Editing a minibinder against a Bacillales ABM domain protein

The target is an ABM domain-containing protein from Bacillales: MSSYVFMALYRPKEGKAEELKRVLEDHVPRLREEGLITSRDTLKLQAADGTLIEIAEWKSKEAMEKAHVTPSIQEIWDRISELAELTNLSSLEEADAMFPNFKPF

The starting binder has 72 residues: SELERRFQAKVRAALAQRAERLAELKAKGLDTPFMLNAAYGEAEGKIPGAKRRYLKLKRLKDEEGIDVSNLS

Co-folded model of the target and the binder:
């Protein structure tokens, strides 16, 4: 089974950036605890507009699909949805940069 | 203008794609808060990039005199 890397982008709702960062501290560890992502190091990046970015590696497509029906993952995803709007790379000004820079979080 | 029409066409396409995705989620019983959030974000996330492209091409045309008719 081949692995693949995902990138998830979270735009914090007004006033929710710090709370969102705290929730995201648990997201990757929970994915690992459930055996859904590989041991590859993950990245947590902040864009200039405050959008938070997670980069991690699903073990397989089946692992990604399993996440959607795993209660402990659903719980944290619901919490994320209360605090953030999901978005994509094209929403960022960095998408137009030759050498985009991000801050870690 | 032609550049503005191109931008508006991209906005309409993104909203049409959103409508299709929302219908698909509902049909599959997967219209959870997280998945709805993702569907809206996918569609709406394209608009800022399309707008930046539109403004970039307009600047190249108006300020630098570059023929942008063959750029997408």
């Amino acid at each position: 089974m081949s692995s693949y890397v995902f990138m998830a982008l979270y735009r914090p709702k007004e006033g929710k950036a710090e709370e969102l960062k705290r929730v995201l501290e648990d997201h990757v560890p929970r994915l690992r605890e459930e055996g859904l992502i590989t041991s590859r190091d993950t990245l947590k990046l902040q864009a200039a507009d405050g959008t938070l970015i997670e980069i991690a590696e699903w073990k397989s497509k089946e692992a990604m699909e399993k996440a959607h029906v795993t209660p402990s993952i659903q719980e944290i995803w619901d919490r994320i949805s209360e605090l953030a709007e999901l978005t994509n790379l094209s929403s960022l000004e960095e998408a137009d940069a030759m050498f985009p820079n991000f801050k870690p979080f | 203008s032609e550049l503005e029409r191109r931008f508006q066409a991209k906005v309409r396409a993104a909203l049409a794609q959103r409508a299709e995705r929302l219908a698909e989620l509902k049909a599959k019983g997967l219209d959870t808060p997280f998945m709805l959030n993702a569907a809206y974000g996918e569609a709406e996330g394209k608009i800022p990039g399309a707008k930046r492209r539109y403004l970039k091409l307009k600047r190249l045309k108006d300020e630098e005199g570059i023929d942008v008719s063959n750029l997408s």

The site spans target strands carrying Tyr10, Arg11 and Ala84 to Leu86, a loop at Thr87 and Asn88, and helical stretches around His68, Trp77, Ser81 and Ser90 to Asp96. The binder meets it with its second helix. Each design edits the best binder so far, called the parent sequence. All structures and binding effects here are computed rather than measured.

What do methionine 35 to glutamine, asparagine 37 to histidine and lysine 46 to asparagine do to the bound state? Met35 rests on target His68, and Lys46 grazes target Asn88 and Ser90. Asn37 hydrogen-bonds to target Ser81 and the backbone of Ala84 and Leu86. The bound state is predicted to be greatly destabilised. No reliable pose emerges, though histidine plausibly fails to reproduce asparagine's hydrogen bonds.

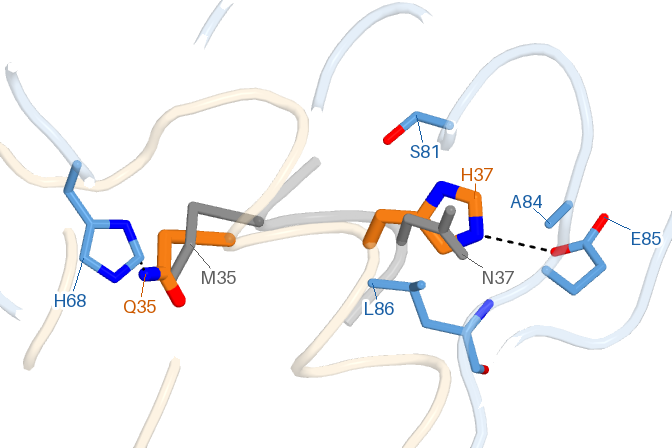
Asparagine 37 to histidine and methionine 35 to glutamine, with old side chains gray, new ones orange, and target residues including His68 and Ser81 blue. Dashes in these pictures mark polar contacts in a single prediction; the discussion ignores those that don't recur across predictions.

How do alanine 38 to serine, lysine 46 to tyrosine and arginine 52 to threonine alter recognition? Ala38 brushes target Leu86, and Lys46 target Asn88 and Ser90. Arg52 hydrogen-bonds to the target backbone at Ser90 and Leu92, lies against Glu93 and forms a salt bridge with Asp96. Predicted recognition worsens sharply. The binder cannot be placed confidently, but threonine is uncharged and probably too short to replace arginine.

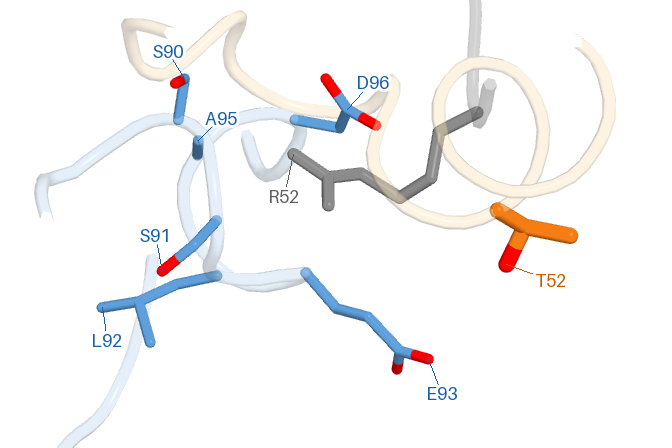
Arginine 52 to threonine, laid onto the parent's pose near target Ser90, Leu92 and Asp96.

Would proline 48 to tryptophan and glycine 49 to arginine be worth keeping? Pro48 sits against target Ser91, and Gly49 shares a backbone hydrogen bond with target Ser90. No, predicted binding declines. Trp48 still meets target Ser91, but Arg49 loses the backbone bond, and binder Asn37, Gly45 and Arg52 each lose a hydrogen bond. Binder Glu44 pairs with target Arg11 while approaching the like-charged Glu85. The added bulk may shift the helix.

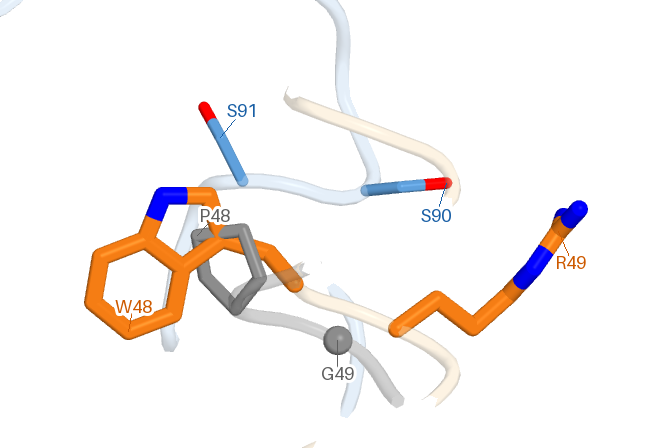
Proline 48 to tryptophan and glycine 49 to arginine beside target Ser90 and Ser91.

How would glutamate 44 to lysine and lysine 46 to glutamine change engagement? Glu44 has no steady partner, while Lys46 skims target Asn88 and Ser90. They strengthen modelled engagement, and both enter the parent sequence. Lys44 forms a salt bridge with target Glu85, and Gln46 stays peripheral. The charge reversal is a plausible explanation, though neither edit is tested alone.

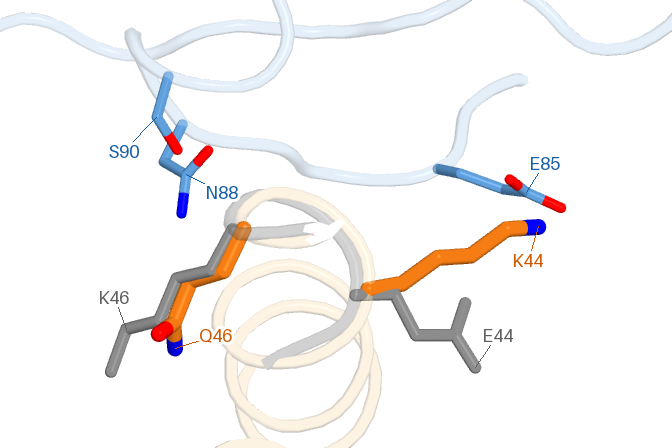
Glutamate 44 to lysine and lysine 46 to glutamine with target Glu85, Asn88 and Ser90.

What does proline 48 to glutamate, at the contact with target Ser91, mean for complex formation? Complex formation is predicted to be favoured, and the edit is kept. Glu48 holds that contact and adds a salt bridge with target Arg11, apparently outweighing two backbone hydrogen bonds lost at binder Gly45 and Gly49. Removing proline may also suit the helix.

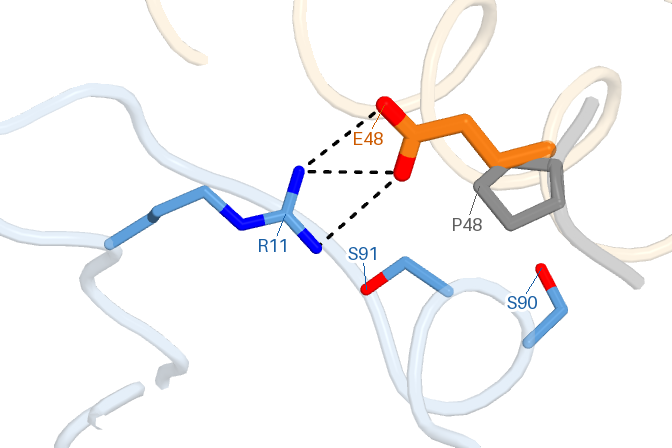
Proline 48 to glutamate with target Arg11, Ser90 and Ser91.

What is the impact on binding of leucine 30 to phenylalanine, glycine 41 to tyrosine and glycine 49 to leucine? All three touch the target lightly: Leu30 at His68, Gly41 at Leu86 and Thr87, and Gly49 at Ser90. Strongly negative, by prediction. There is no dependable pose to inspect, but large side chains in place of the glycines may hold the helix away from the target.

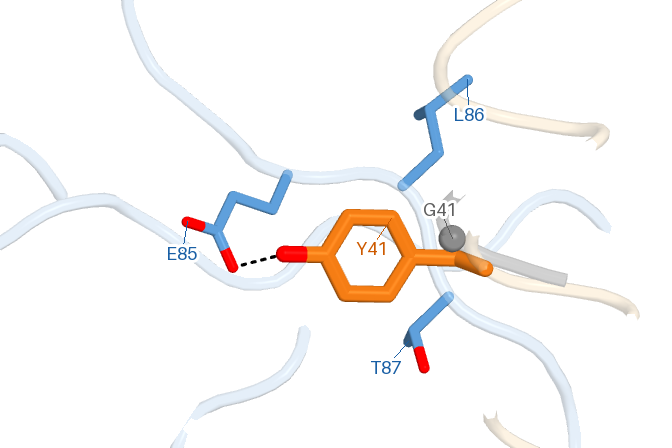
Glycine 41 to tyrosine beside target Glu85, Leu86 and Thr87.

How does the bound state respond to asparagine 37 to alanine and lysine 44 to tyrosine? Asn37 hydrogen-bonds to target Ser81, Ala84 and Leu86, and Lys44 pairs with target Glu85. The modelled bound state is destabilised. Ala37 merely rests on target Leu86, Tyr44 lies against target Arg11, Thr87 and Ser91, and binder Glu48 loses its salt bridge. The new packing seems a poor trade for those hydrogen bonds and two charge pairs.

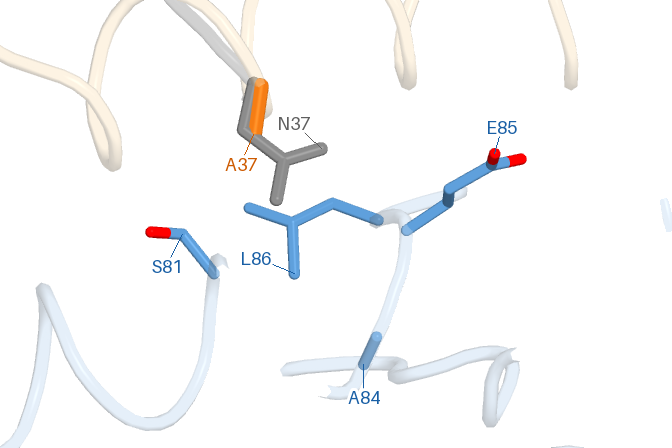
Asparagine 37 to alanine with target Ser81 and Ala84 to Leu86.

What happens to recognition with leucine 30 to tyrosine and glycine 41 to arginine? Leu30 grazes target His68, and Gly41 target Leu86 and Thr87. Computed recognition becomes much worse, with no trustworthy pose. Crowding against the target strand is again a reasonable guess for position 41, although both designs that enlarge it so far also put an aromatic ring at binder position 30.

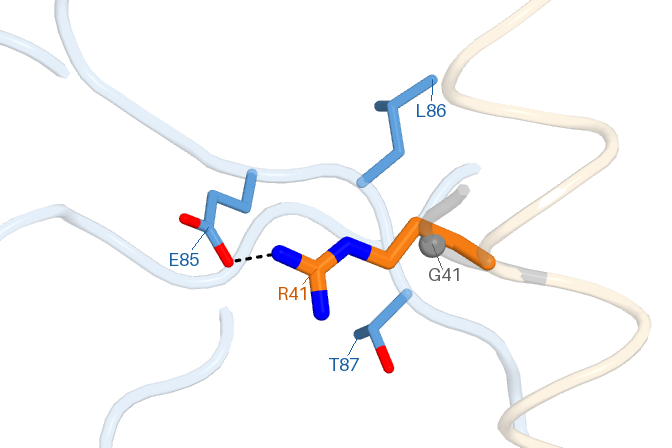
Glycine 41 to arginine beside target Glu85, Leu86 and Thr87.

Are alanine 38 to proline and glutamate 42 to tyrosine worth adopting? Ala38 brushes target Leu86, and Glu42's backbone hydrogen-bonds to target Asn88. No, predicted binding falls steeply. Both new residues press on target Leu86, and Tyr42 also covers target Thr87 and Asn88, but binder Asn37 loses its bond to target Ser81. Proline may distort the helix beside that asparagine.

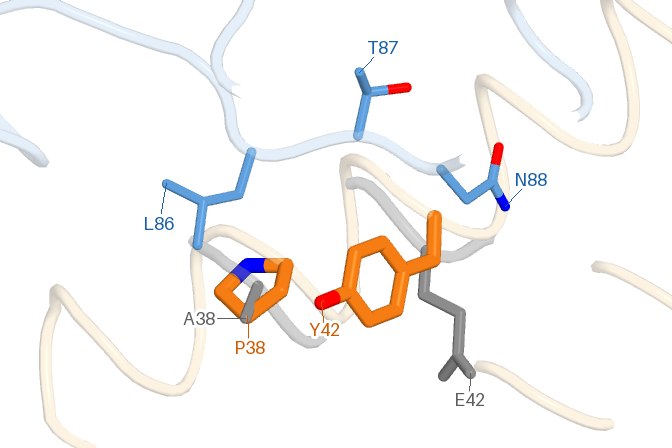
Alanine 38 to proline and glutamate 42 to tyrosine with target Leu86 to Asn88.

How would arginine 52 to isoleucine alone change engagement? Arg52 now bonds to the target backbone from Ser90 to Leu92, lies against Glu93 and pairs with Asp96. It weakens predicted engagement. Ile52 only grazes target Ser91, while binder Lys56 takes over the salt bridge. That suggests arginine supplies more than charge: its reach and backbone hydrogen bonds probably matter too.

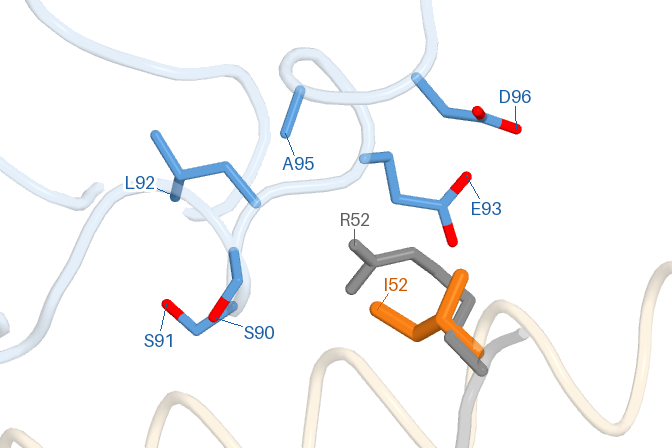
Arginine 52 to isoleucine near target Ser90 to Glu93 and Asp96.

How would you describe the impact of phenylalanine 34 to leucine, where the ring sits against target Trp77 and Leu86? Negligible for predicted binding, so the parent sequence stays. Leu34 keeps both contacts, binder Ala38 settles onto target Leu86, and binder Pro33 gains a backbone bond to target Ser81. This patch appears to tolerate a smaller hydrophobic residue.

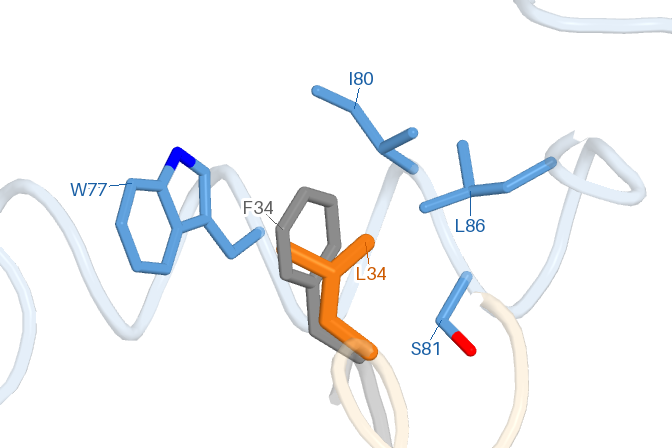
Phenylalanine 34 to leucine with target Trp77, Ile80, Ser81 and Leu86.

What do glutamine 46 to arginine and glycine 49 to alanine do to the bound state? Both old residues skim target Ser90, and Gln46 also target Asn88. The computed bound state is essentially unaltered in stability, and neither edit is kept. Arg46 stays peripheral, while Ala49 nestles against target Ser90 and binder Gly45 loses its bond to that serine. The small gain and loss may cancel.

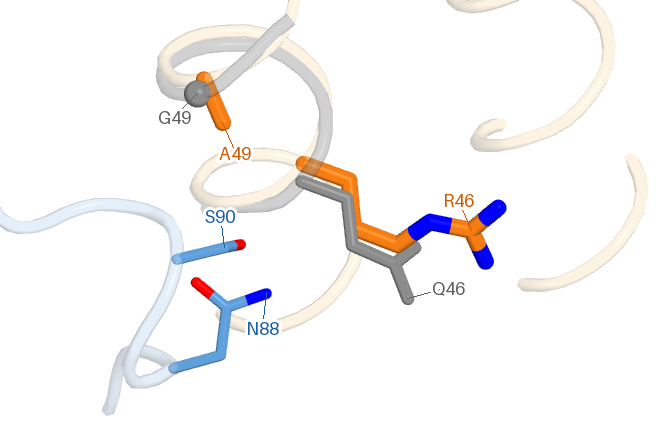
Glutamine 46 to arginine and glycine 49 to alanine beside target Asn88 and Ser90.

How do leucine 30 to valine and glutamate 48 to methionine alter recognition? Leu30 brushes target His68, and Glu48 pairs with target Arg11 while touching Ser91. Predicted recognition is about unchanged, and the parent sequence stands. Val30 has no steady contact, and Met48 keeps only target Ser91. Since the salt bridge goes without evident cost, the earlier gain at position 48 may owe something to removing proline.

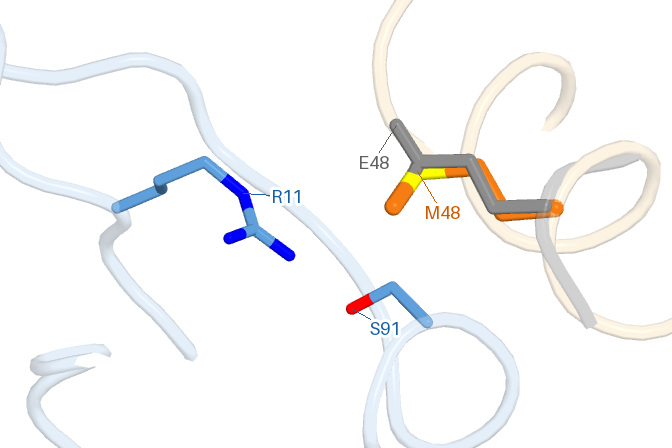
Glutamate 48 to methionine with target Arg11 and Ser91.

Would phenylalanine 34 to tyrosine, asparagine 37 to aspartate and alanine 38 to valine be worth keeping? Phe34 rests on target Trp77 and Leu86, Asn37 bonds to target Ser81 and the strand backbone, and Ala38 grazes target Leu86. No, predicted binding declines greatly. Tyr34 keeps the ring's contacts and Val38 meets target Leu86, but Asp37 retains only the bond to target Ser81. Aspartate lacks asparagine's amide donor, which may explain its lost hold on the strand.

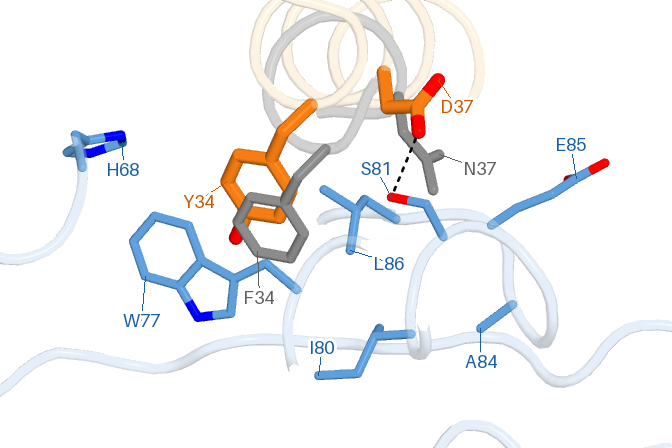
Phenylalanine 34 to tyrosine and asparagine 37 to aspartate near target Trp77, Ser81, Ala84 and Leu86.

How would glutamate 42 to glutamine, glutamine 46 to glutamate and arginine 52 to glutamine change engagement? Glu42's backbone bonds to target Asn88, Gln46 skims target Asn88 and Ser90, and Arg52 spans target Ser90 to Asp96. They weaken modelled engagement. Positions 42 and 46 keep their contacts, but Gln52 only brushes target Ser90 and Ser91, and binder Asn37 loses target Ser81. Binder Lys56 again picks up target Asp96, seemingly without replacing arginine.

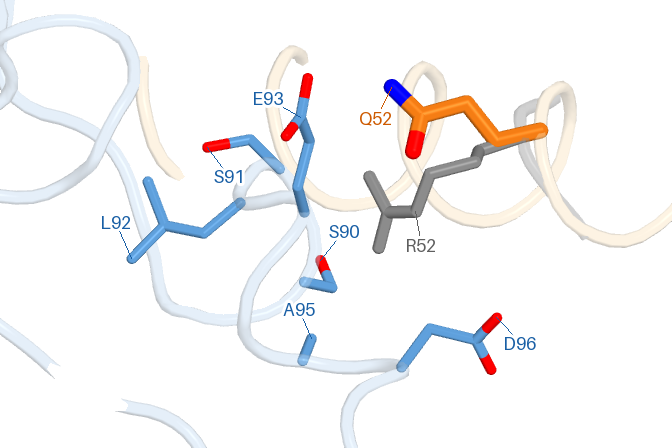
Arginine 52 to glutamine near target Ser90 to Glu93 and Asp96.

What would you predict for complex formation with leucine 30 to arginine, proline 33 to leucine and phenylalanine 34 to tryptophan? Leu30 grazes target His68, Pro33 grazes target Asp78 and Ser81, and Phe34 lies on target Trp77 and Leu86. Complex formation is predicted to be favoured, and all three join the parent sequence. Arg30 has no steady contact, Leu33 rests on target Ser81, and Trp34 adds target Tyr10 and Ile80 to the ring's partners. Fuller hydrophobic packing is a likely reason, though the edits cannot be credited separately.

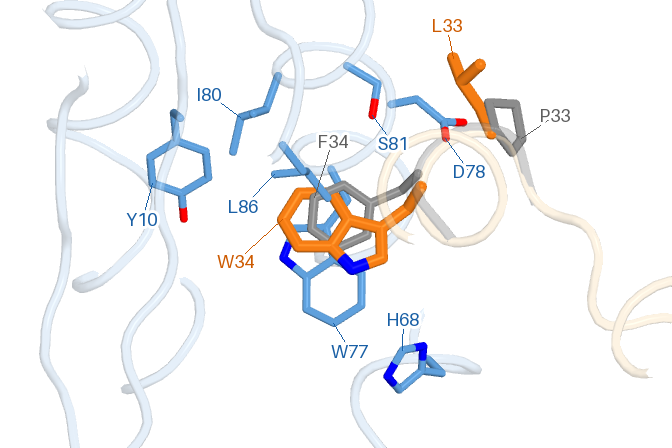
Proline 33 to leucine and phenylalanine 34 to tryptophan with target Tyr10, Trp77, Ile80, Ser81 and Leu86.

What is the impact on binding of leucine 33 to phenylalanine, methionine 35 to glutamine and glycine 41 to aspartate? Leu33 sits on target Ser81, Met35 now just brushes target His68, and Gly41 skims target Leu86 and Thr87. The predicted impact is severely negative. With no credible pose, the cause stays open: both Gln35 and a larger residue at 41 appear in earlier designs that fare badly.

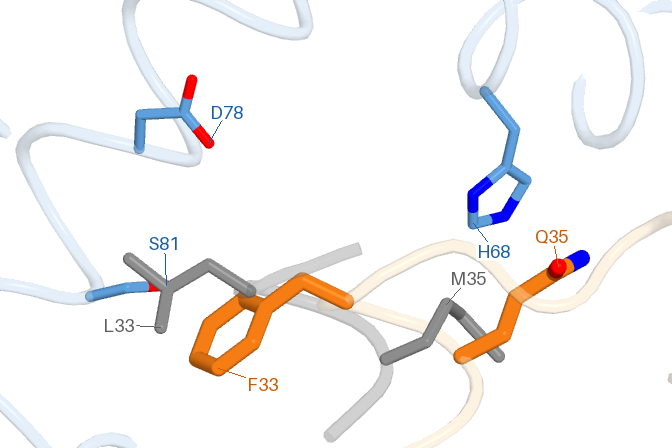
Leucine 33 to phenylalanine and methionine 35 to glutamine near target His68, Asp78 and Ser81.

How does the bound state respond to asparagine 37 to leucine and arginine 52 to valine? Asn37 bonds to target Ser81, Ala84 and Leu86, and Arg52 to target Ser90, Leu92 and Asp96. It is predicted to be heavily destabilised. The pose is uncertain, but neither new side chain can hydrogen-bond, so both polar anchors are presumably lost.

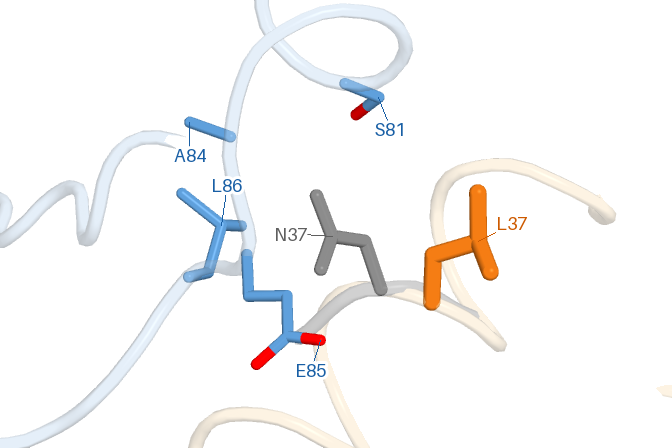
Asparagine 37 to leucine, laid onto the parent's pose beside target Ser81 and Ala84 to Leu86.

How do leucine 33 to tyrosine, alanine 38 to arginine and arginine 52 to glutamine alter recognition? Leu33 meets target Ser81, Ala38 grazes target Leu86, and Arg52 holds target Ser90, Leu92 and Asp96. Predicted recognition worsens drastically, leaving no reliable pose. Arg38 may crowd the interface, compounding the loss of Arg52.

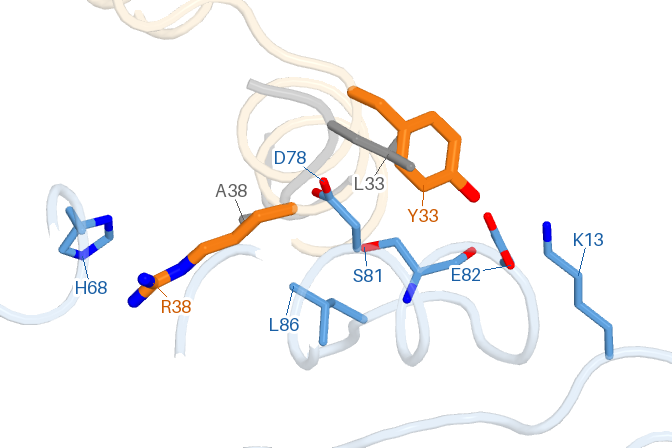
Leucine 33 to tyrosine and alanine 38 to arginine, laid onto the parent's pose near target Asp78, Ser81 and Leu86.

The best design carries Arg30, Leu33, Trp34, Lys44, Gln46 and Glu48. It is predicted to bind far better than the start, with a confidently modelled interface.

Its sequence is: SELERRFQAKVRAALAQRAERLAELKAKGRDTLWMLNAAYGEAKGQIEGAKRRYLKLKRLKDEEGIDVSNLS

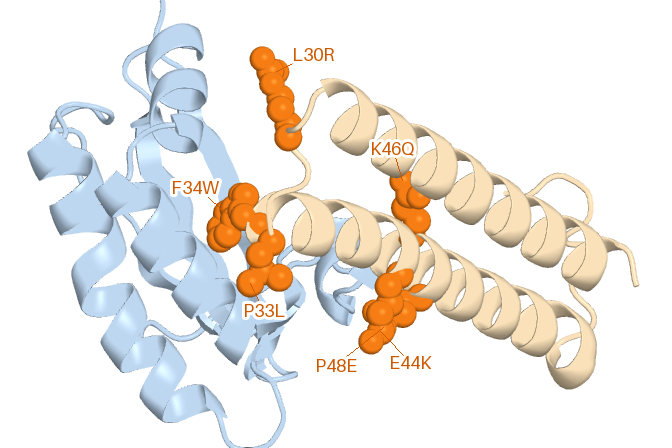
The final complex, with the target pale blue, the binder pale orange and side chains that differ from the start as orange spheres.

The predictions favour a helix with two polar anchors: asparagine at 37, whose amide bonds to target Ser81 and the strand backbone, and arginine at 52, which reaches the target backbone at Ser90 and Leu92 and the charge of Asp96. Every design replacing either fares worse. Binder position 34 wants a hydrophobic side chain for target Trp77 and Leu86, and the best design uses tryptophan beside Leu33. Lysine at 44 complements target Glu85. Glutamate at 48 complements target Arg11 and is preferred to proline, although methionine appears tolerated.

Between the anchors, the binder's backbone at 42 and 45 bonds to target Asn88 and Ser90, and the predictions favour leaving room for that close approach. Keep glycine at 41, alanine at 38 and glycine or alanine at 49, and avoid glutamine at 35, bearing in mind that these cautions come from combined edits. Position 46 looks more forgiving. Above all, avoid trading the anchors' hydrogen bonds for extra packing.